# Reading an acidic patch on RidA, one substitution at a time

One glutamate gives this binding site its character. It sits in a helix on the surface of RidA, an enamine deaminase from Rhodobacterales that helps clear reactive enamine intermediates, and more acidic residues lie around it. The binder is an antibody Fv, a paired VH and VL. Every structure and every outcome below is computed, not measured, so whether any of these designs really binds is unknown.

Target sequence: MITRHIQGKIHHRIVEHGDTVYIGGLVATDKTKDMKGQAQEIFGKLEELLAQAGTSKEKLLQVMIYSAAFDQKDAFNEAWCEWLAPETFPVRAYIGGAELSPGTLVEVVTVASK

Starting design: VH: QVQLQHSGGGLEQPGGSLRISCAASGFTSSFHATSWVRQAPGKGLQWVSTIIGDGDTTHYADSVRGRFTVSRDTSKNMVYLQMNSLRVEDTALYYCVKRKSIRLFWGQGTLVTVSS VL: DIQMTQSPATLSVSPGETVTLSCRASQSTMLFLAWYRHKAGQAPMILVSGITNRASGAPARFSGSGYGTEFTLTITSLQSEDFAVYYCLQSLQIPWTFGQGTKVEVK

This is the structural model for those sequences.
């Protein structure tokens, strides 16, 4: 069964299929923040969306990280490690060189389990 | 302020069993993991076991595998360590340590003594 | 396993002095490196977590620094309660591993 939440113009923010939750790309609203600050805002938004889908950050499966600059990976990882615990780290990739909208340093696409 | 309360402990003979427990107050949810860490007399700290909150995944040091079982009761916010087939070398002060991201919270410890 | 090596093993100092303790990991711990003060018969007192973040309740005289695999704890103006054993701990990988400790003792 597929359930869809939070309809946008050309996508839904959340799509559920069975026990699997797909969350669309998230970016920070405040473009004045540095990489760590934008990541922290994204993680806050992600926690809210996970809760709406009946799950939590402890059930992350896969996180794809599209970054404007690979050399800011350590700053992103700082926010990451302050947010998650090693015992429940998902699979992930940090991809630099992404052309993102002006001011956006990073965009995160997520799959989680219920 | 987080407070971890230990219970159980005491004196037992080799081959015997004890159960020790750890309860949290101050933070009522959202610990990622709970570990048991022990210190034998005159020794450093040693990791013993970890239970992960989201799926009851458990890990054990080789020295206790098959003899100790870590478990939890989330409704009571309790973590237990069941210690079977006790050996003299299991004599130690046992601490529970709870994780919330990069932060670790330690209990006061409970003494387990194994002697004939 | 990640091996944690502390130095020196023992440090003899006077009250009021500033000291620096070292910890080295065999591979990166990410942010999951902490420093504890341990007095016999008491629970370890967390001083610093995440390499540099002083714990709530830890005195301001404690500071952590480092990156990669090299870490330090600095204690300014030693107090009487600071004569104790200090451990570094990595909690990135199971098994969690501790340094062997640095004993700070009065000169």

That glutamate is E87. Its neighbors include the acids E58, E78 and E82, along with C81, W83, L84, A85, P86 and F89. In the starting design, H:R99 forms a salt bridge with E87, H:H32 hydrogen-bonds to E58, and L:F32 rests against C81, P86 and F89. Binder residues carry the prefix H: or L:, target residues carry none, and numbers simply count along each chain. Each mutant is compared with the running best at that point.

## 1. H:A33→T

Problem: H:A33 is a small residue in CDR-H1. What does a slightly larger side chain with a hydroxyl do here?

Solution: Predicted affinity is essentially unchanged, so alanine stays. H:A33 lies against E87; threonine does too, and adds a hydrogen bond to it. Meanwhile L:M30 loses its contacts with N77 and C81, which may offset the gain.

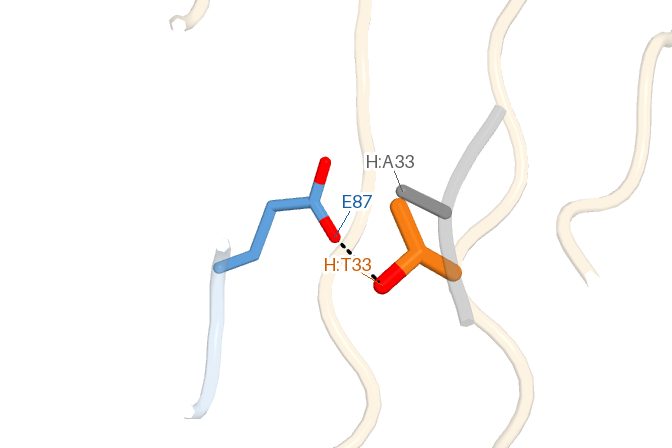
Close-up of H:A33→T beside E87 of the target, with the old side chain gray, the new one orange and the target blue. Each close-up shows one of several predicted models, with close polar atoms joined by dashes; some don't hold up in repeat predictions, and the text doesn't count them.

## 2. H:H32→Q

Problem: H:H32 is also in CDR-H1. Can glutamine, flexible and uncharged, replace the histidine ring?

Solution: This mutant is predicted to improve binding, and H:Q32 joins the running best. Histidine hydrogen-bonds to E58 and touches A85. Glutamine keeps both contacts and adds a hydrogen bond to the backbone of W83, a likely reason for the gain.

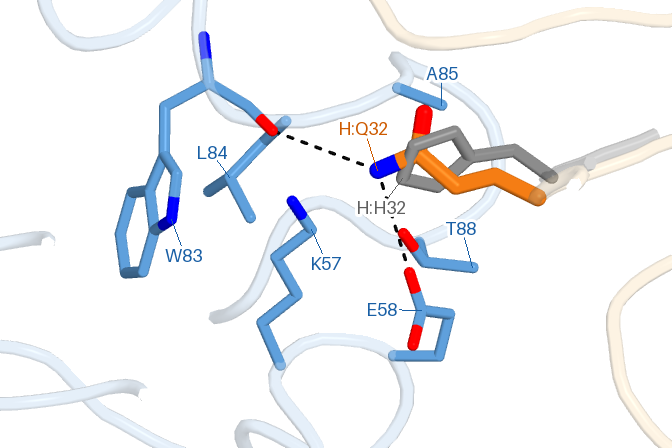
Close-up of H:H32→Q near E58, W83, L84 and A85.

## 3. L:N53→K

Problem: CDR-L2 carries L:N53. Does a positive charge there help against an acidic surface?

Solution: By the model, the mutant is about as likely to bind as the running best, and asparagine stays. Neither side chain makes a steady contact with the target, so the added charge probably sits too far away to matter.

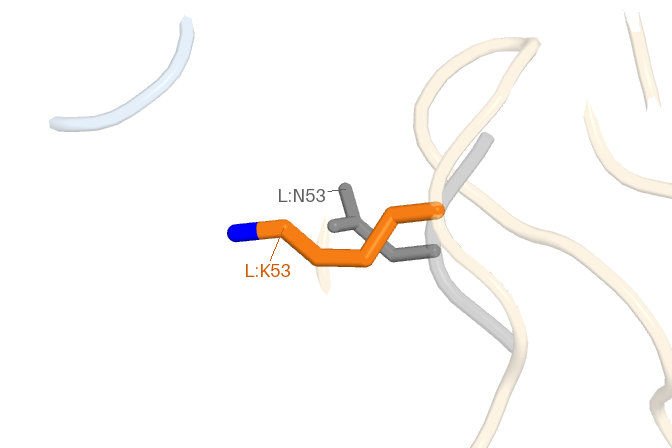
Close-up of L:N53→K, with no target residue near enough to be drawn.

## 4. H:I102→V with L:F32→L

Problem: Two hydrophobic residues are trimmed together, one in CDR-H3 and one in CDR-L1. Is a smaller greasy side chain enough at each?

Solution: The modelled interface deteriorates badly, and both substitutions are dropped. H:I102 had lain against E82, and L:F32 against C81, P86 and F89. The model gives neither replacement a dependable placement. Lost hydrophobic bulk may be to blame, but the pair cannot be separated.

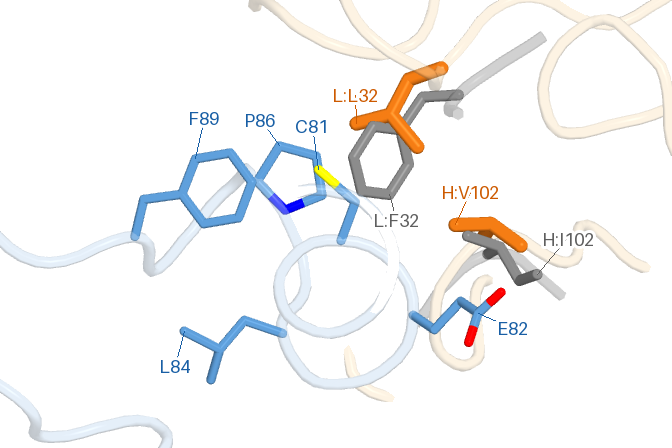
Close-up of H:I102→V and L:F32→L near C81, E82, P86 and F89.

## 5. H:I52→Y

Problem: H:I52 sits in CDR-H2. Would a large aromatic ring with a hydroxyl serve better than a compact aliphatic chain?

Solution: Tyrosine is predicted to impair binding severely, so isoleucine remains. H:I52 contacts E87, whereas the model cannot place H:Y52 reliably. Tyrosine's extra size is a plausible cause.

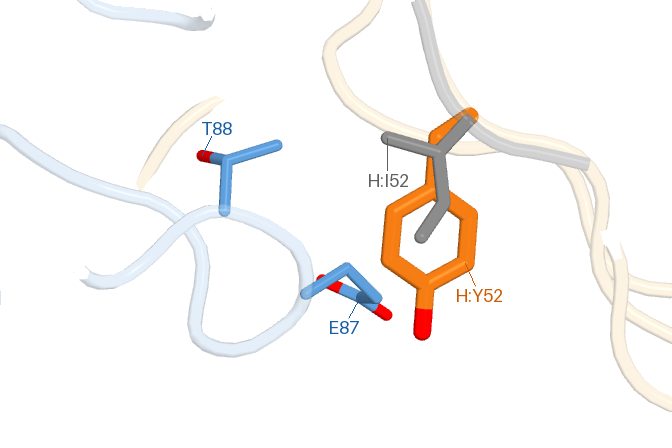
Close-up of H:I52→Y near E87 and T88, with the mutant laid onto the earlier design's pose.

## 6. H:I102→H

Problem: Position 102 of CDR-H3 comes up again, now alone. Can it accept a polar ring?

Solution: Predicted affinity holds level, and isoleucine is kept. Histidine still touches E82, as isoleucine does. Elsewhere, H:Q32 loses its hydrogen bond to E58, and H:S101 loses one to the backbone of W83. The contacts do not show what makes up for those losses.

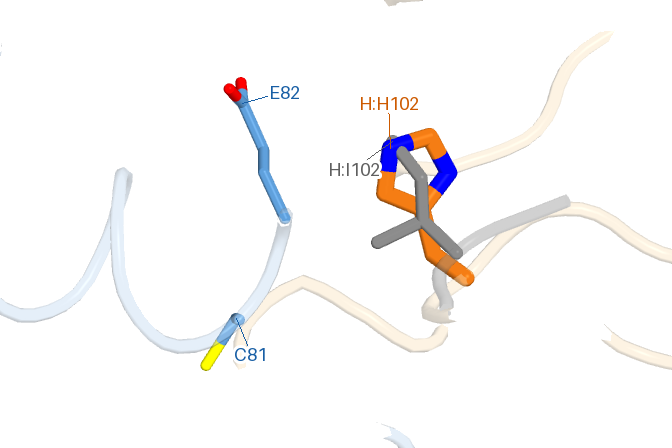
Close-up of H:I102→H near C81 and E82.

## 7. H:G53→D with H:S101→A

Problem: One substitution puts an acid into CDR-H2; the other removes a hydroxyl from CDR-H3. What is their joint effect?

Solution: The modelled interface improves, and both substitutions enter the running best. H:D53 makes only a faint contact with E58. H:S101 had hydrogen-bonded to the backbone of C81, E82 and W83; H:A101 gives up those bonds and nestles against E82, W83 and L84. H:Q32 also gains a hydrogen bond to the backbone of A85. Closer nonpolar contact at 101 could explain the gain, though the pair leaves the credit open.

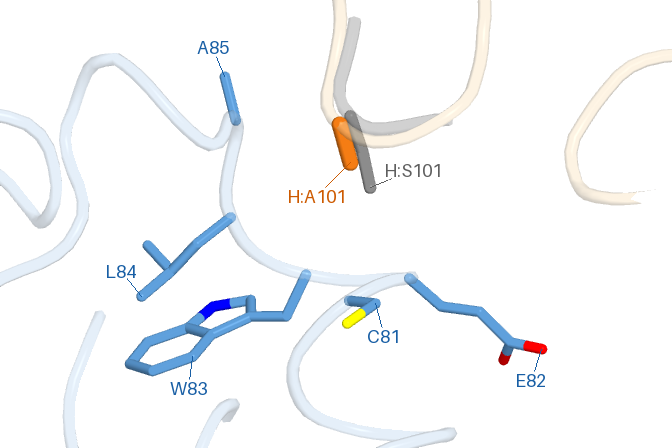
Close-up of H:S101→A near C81, E82, W83 and L84.

## 8. L:L31→H

Problem: In CDR-L1, L:L31 is purely hydrophobic. Is a polar ring acceptable in its place?

Solution: The mutant is less likely to bind, by the model, so leucine stays. Both side chains contact E78 and C81, but with histidine, L:M30 loses its own contact with C81. Histidine's greater polarity may suit the spot less well.

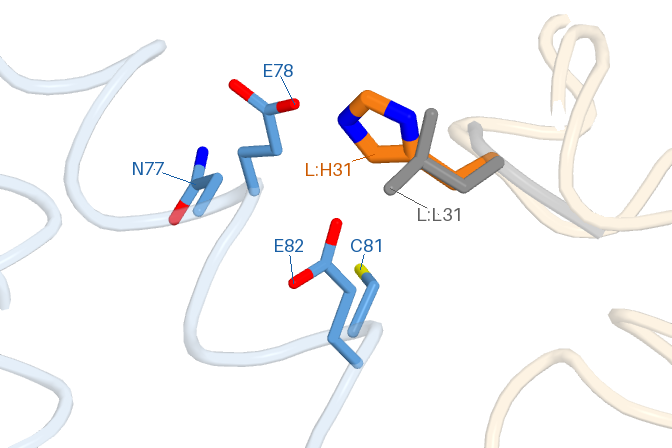
Close-up of L:L31→H near N77, E78 and C81.

## 9. H:Q32→H with H:D54→S

Problem: This mutant returns histidine to CDR-H1 and swaps an acid for a small polar residue in CDR-H2. How does the running best respond?

Solution: The pair is expected to reduce affinity, and neither substitution is kept. H:H32 still hydrogen-bonds to E58 but lacks glutamine's bonds to the backbone of W83 and A85. H:D54 had touched E58; H:S54 makes no steady contact. The missing backbone bonds are a reasonable suspect, with the share of each substitution unresolved.

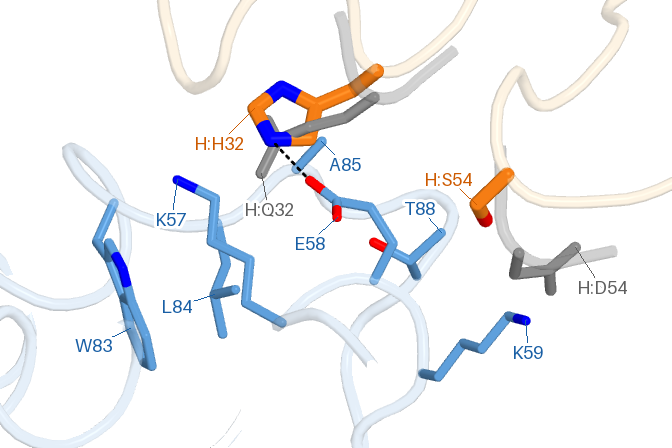
Close-up of H:Q32→H and H:D54→S near K57, E58, W83 and A85.

## 10. H:R99→N

Problem: H:R99 brings a positive charge to CDR-H3. How much depends on it?

Solution: Little changes in predicted affinity, and arginine is retained. Arginine has a salt bridge with E87 and also reaches A85 and P86. Asparagine keeps only a hydrogen bond to E87. That polar link may be enough, as the model does not reward the full charge.

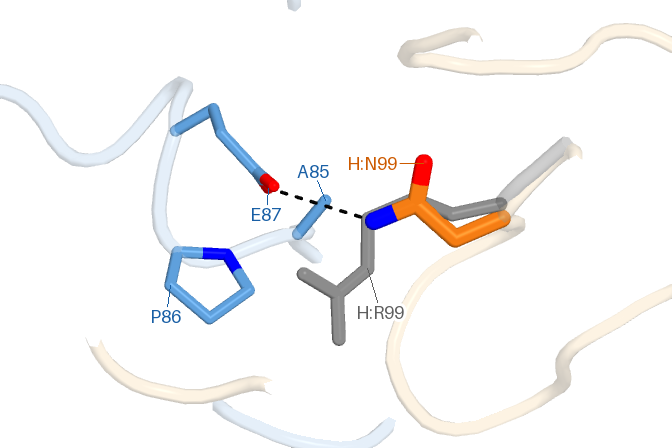
Close-up of H:R99→N near A85, P86 and E87.

## 11. H:I102→P with L:L92→Q

Problem: Proline enters CDR-H3 while a polar side chain replaces leucine in CDR-L3. Does the interface accommodate both?

Solution: Binding is predicted to be far weaker, and both are rejected. The new residues do touch the target: H:P102 contacts E82, and L:Q92 stays against P86. The damage appears at H:Q32, which loses its hydrogen bonds to E58 and the backbone of W83. Proline's rigidity could have shifted the loop, but the pair does not prove it.

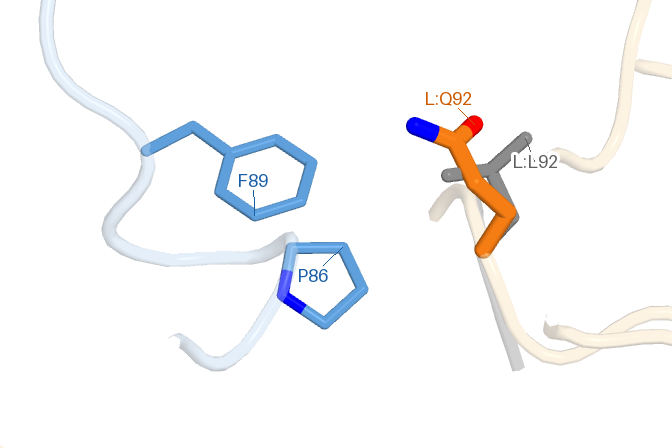
Close-up of L:L92→Q near P86 and F89.

## 12. H:D53→S with L:I94→F

Problem: One substitution removes the acid at position 53 of CDR-H2; the other puts an aromatic ring into CDR-L3. What do they do together?

Solution: The model expects enhanced affinity, and both join the running best. H:S53 keeps only the faint contact with E58 that aspartate had. L:I94 had merely grazed E87, while L:F94 rests firmly against it, and H:A33 now contacts E87 as well. The larger ring may help by filling more space, though its share is not isolated.

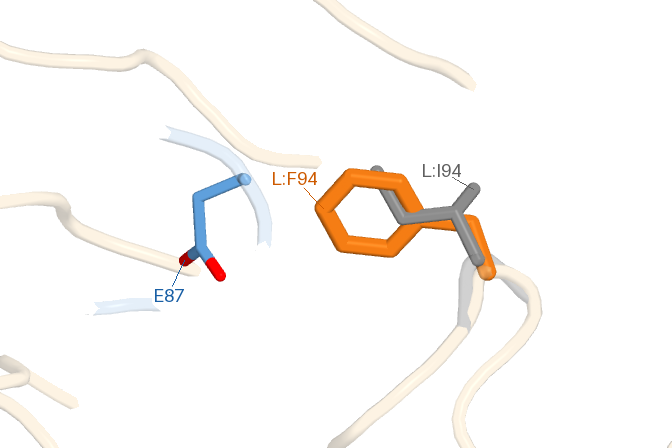
Close-up of L:I94→F beside E87.

## 13. H:Q32→Y with H:I52→K

Problem: An aromatic residue goes into CDR-H1 and a positive charge into CDR-H2, facing an acidic surface. Does either chemistry pay?

Solution: The modelled interface is much worse, and neither is adopted. H:Q32 had touched K57, E58, L84 and A85 and hydrogen-bonded to E58 and to the backbone of W83 and A85; H:Y32 has no steady contact. H:K52 still touches E87, but no salt bridge appears. Losing glutamine's network probably matters, whatever lysine adds to the harm.

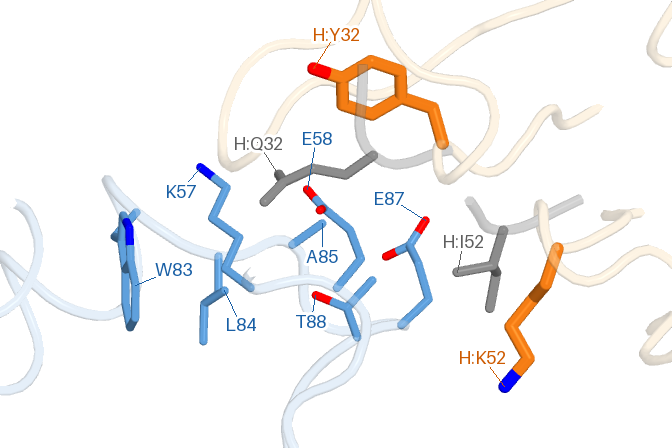
Close-up of H:Q32→Y and H:I52→K near E58, W83, A85 and E87.

## 14. H:Q32→D with L:F32→L

Problem: Both chains change at their own position 32: an acid in CDR-H1, a smaller hydrophobic residue in CDR-L1. What follows?

Solution: Predicted affinity is far lower, so glutamine and phenylalanine stay. H:D32 places a negative charge close to E58 and keeps only its contact with A85. L:L32 still meets P86 but loses C81 and F89. Repulsion between like charges is a likely contributor, alongside the lost aromatic contacts.

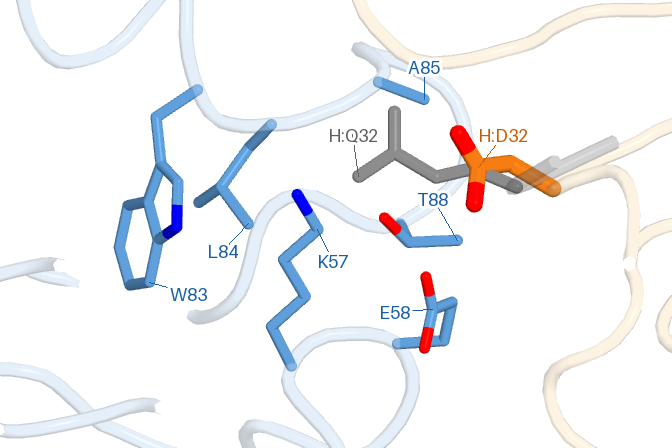
Close-up of H:Q32→D near E58, W83 and A85.

## 15. H:Q32→H with H:A101→G

Problem: Histidine returns to CDR-H1, this time alongside the removal of the side chain at 101 in CDR-H3. Is the backbone enough there?

Solution: The mutant is much less likely to bind, by the model, and is set aside. H:H32 keeps E58 and A85 but loses the backbone hydrogen bonds. H:A101 had contacted E82, W83 and L84; H:G101 only brushes A85. Missing nonpolar contact at 101 may add to the loss, though the two effects are entangled.

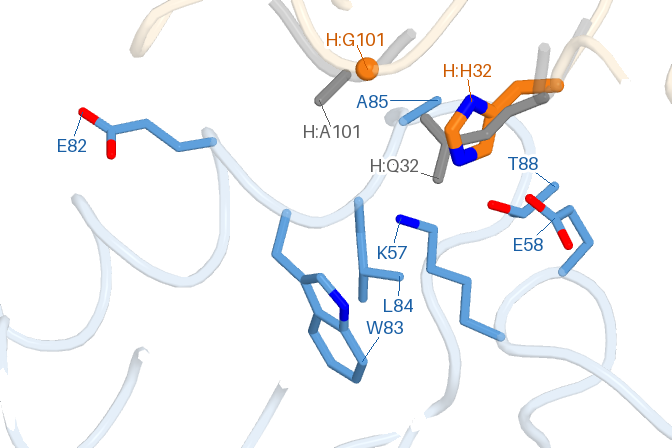
Close-up of H:Q32→H and H:A101→G near E58, E82, W83 and L84.

## 16. H:A33→Q with L:F94→W

Problem: Two residues, in CDR-H1 and CDR-L3, both grow. Is there room for more bulk?

Solution: Together they are predicted to impair binding severely, and neither is kept. Both new side chains still contact E87, as their predecessors did. Nearby, H:Q32 loses L84 and H:R99 loses its close contact with E87. Crowding is possible, but the contacts alone do not account for so large a drop.

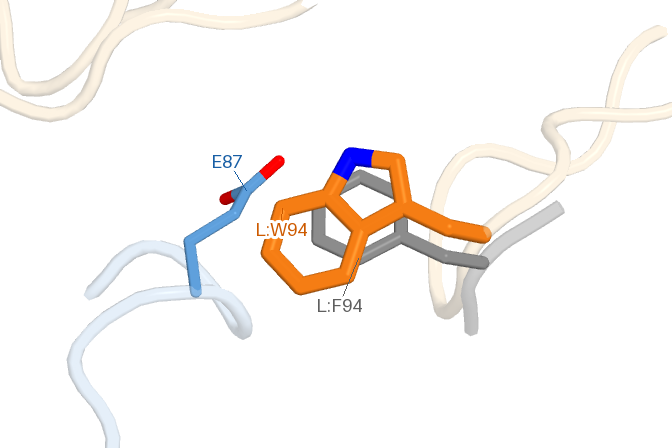
Close-up of L:F94→W beside E87.

## 17. H:Q32→D with H:S53→A

Problem: Aspartate appears again in CDR-H1, now with a hydroxyl removed from CDR-H2. How does this pair fare?

Solution: A large loss of affinity is predicted, and the running best stands. H:D32 lies near E87, another negative charge, and keeps only A85 among glutamine's contacts. H:A53 loses the faint touch on E58. Charge repulsion at 32 again fits, although alanine's part is not separated.

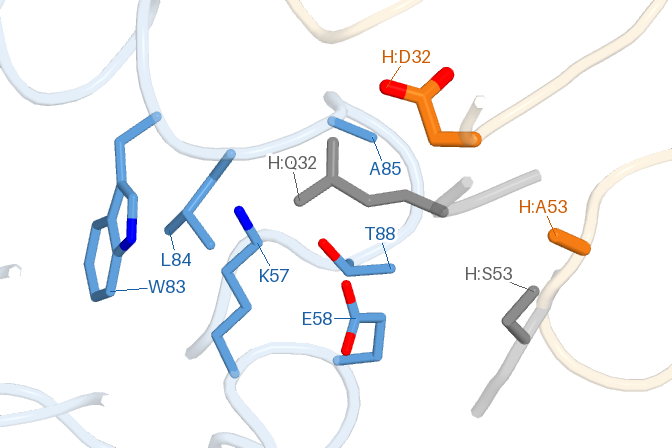
Close-up of H:Q32→D and H:S53→A near E58, W83, L84 and A85.

## The overall best

The best design is the one carrying H:Q32, H:S53, H:A101 and L:F94. Its predicted affinity is far higher than that of the starting design, and its interface is modelled with confidence.

Final design: VH: QVQLQHSGGGLEQPGGSLRISCAASGFTSSFQATSWVRQAPGKGLQWVSTIISDGDTTHYADSVRGRFTVSRDTSKNMVYLQMNSLRVEDTALYYCVKRKAIRLFWGQGTLVTVSS VL: DIQMTQSPATLSVSPGETVTLSCRASQSTMLFLAWYRHKAGQAPMILVSGITNRASGAPARFSGSGYGTEFTLTITSLQSEDFAVYYCLQSLQFPWTFGQGTKVEVK

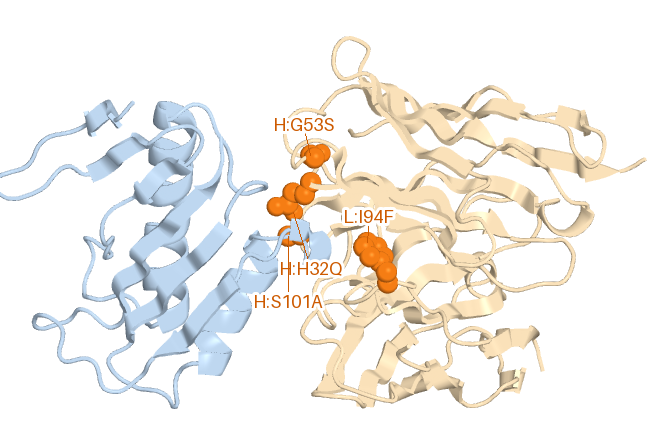
The whole final complex, with the target pale blue, the binder pale orange and the side chains that differ from the start shown as orange spheres.

## What this target wants from a binder

The predictions favor an uncharged, hydrogen-bonding side chain at H:32. Glutamine beats histidine there in a direct comparison, reaching both E58 and the backbone beside it. Aspartate and tyrosine appear only in mutants that fare far worse, always with a partner substitution, so avoiding them is sensible rather than proven.

Around E87, the model favors compact isoleucine at H:52, where tyrosine alone does serious harm. At H:33, small residues do well: threonine matches alanine, while glutamine fails in a pair. H:R99 supplies a fitting positive charge, yet asparagine does as well by prediction, so a polar contact may suffice.

At H:101, alanine belongs to an improved pair and glycine to a failing one, which hints at a small nonpolar side chain. H:102 tolerates histidine; valine and proline fail only in company. H:53 remains unresolved, and H:D54 is worth keeping, since its one replacement came in a losing pair.

On the light chain, the predictions favor hydrophobic residues against C81 and P86: leucine at L:31, and, less certainly, phenylalanine at L:32 and leucine at L:92. Phenylalanine at L:94 arrives with a gain, while tryptophan there shares in a loss. L:53 makes no steady contact, so changes there offer little. Above all, be wary of placing an acid at H:32, close to the target's own glutamates.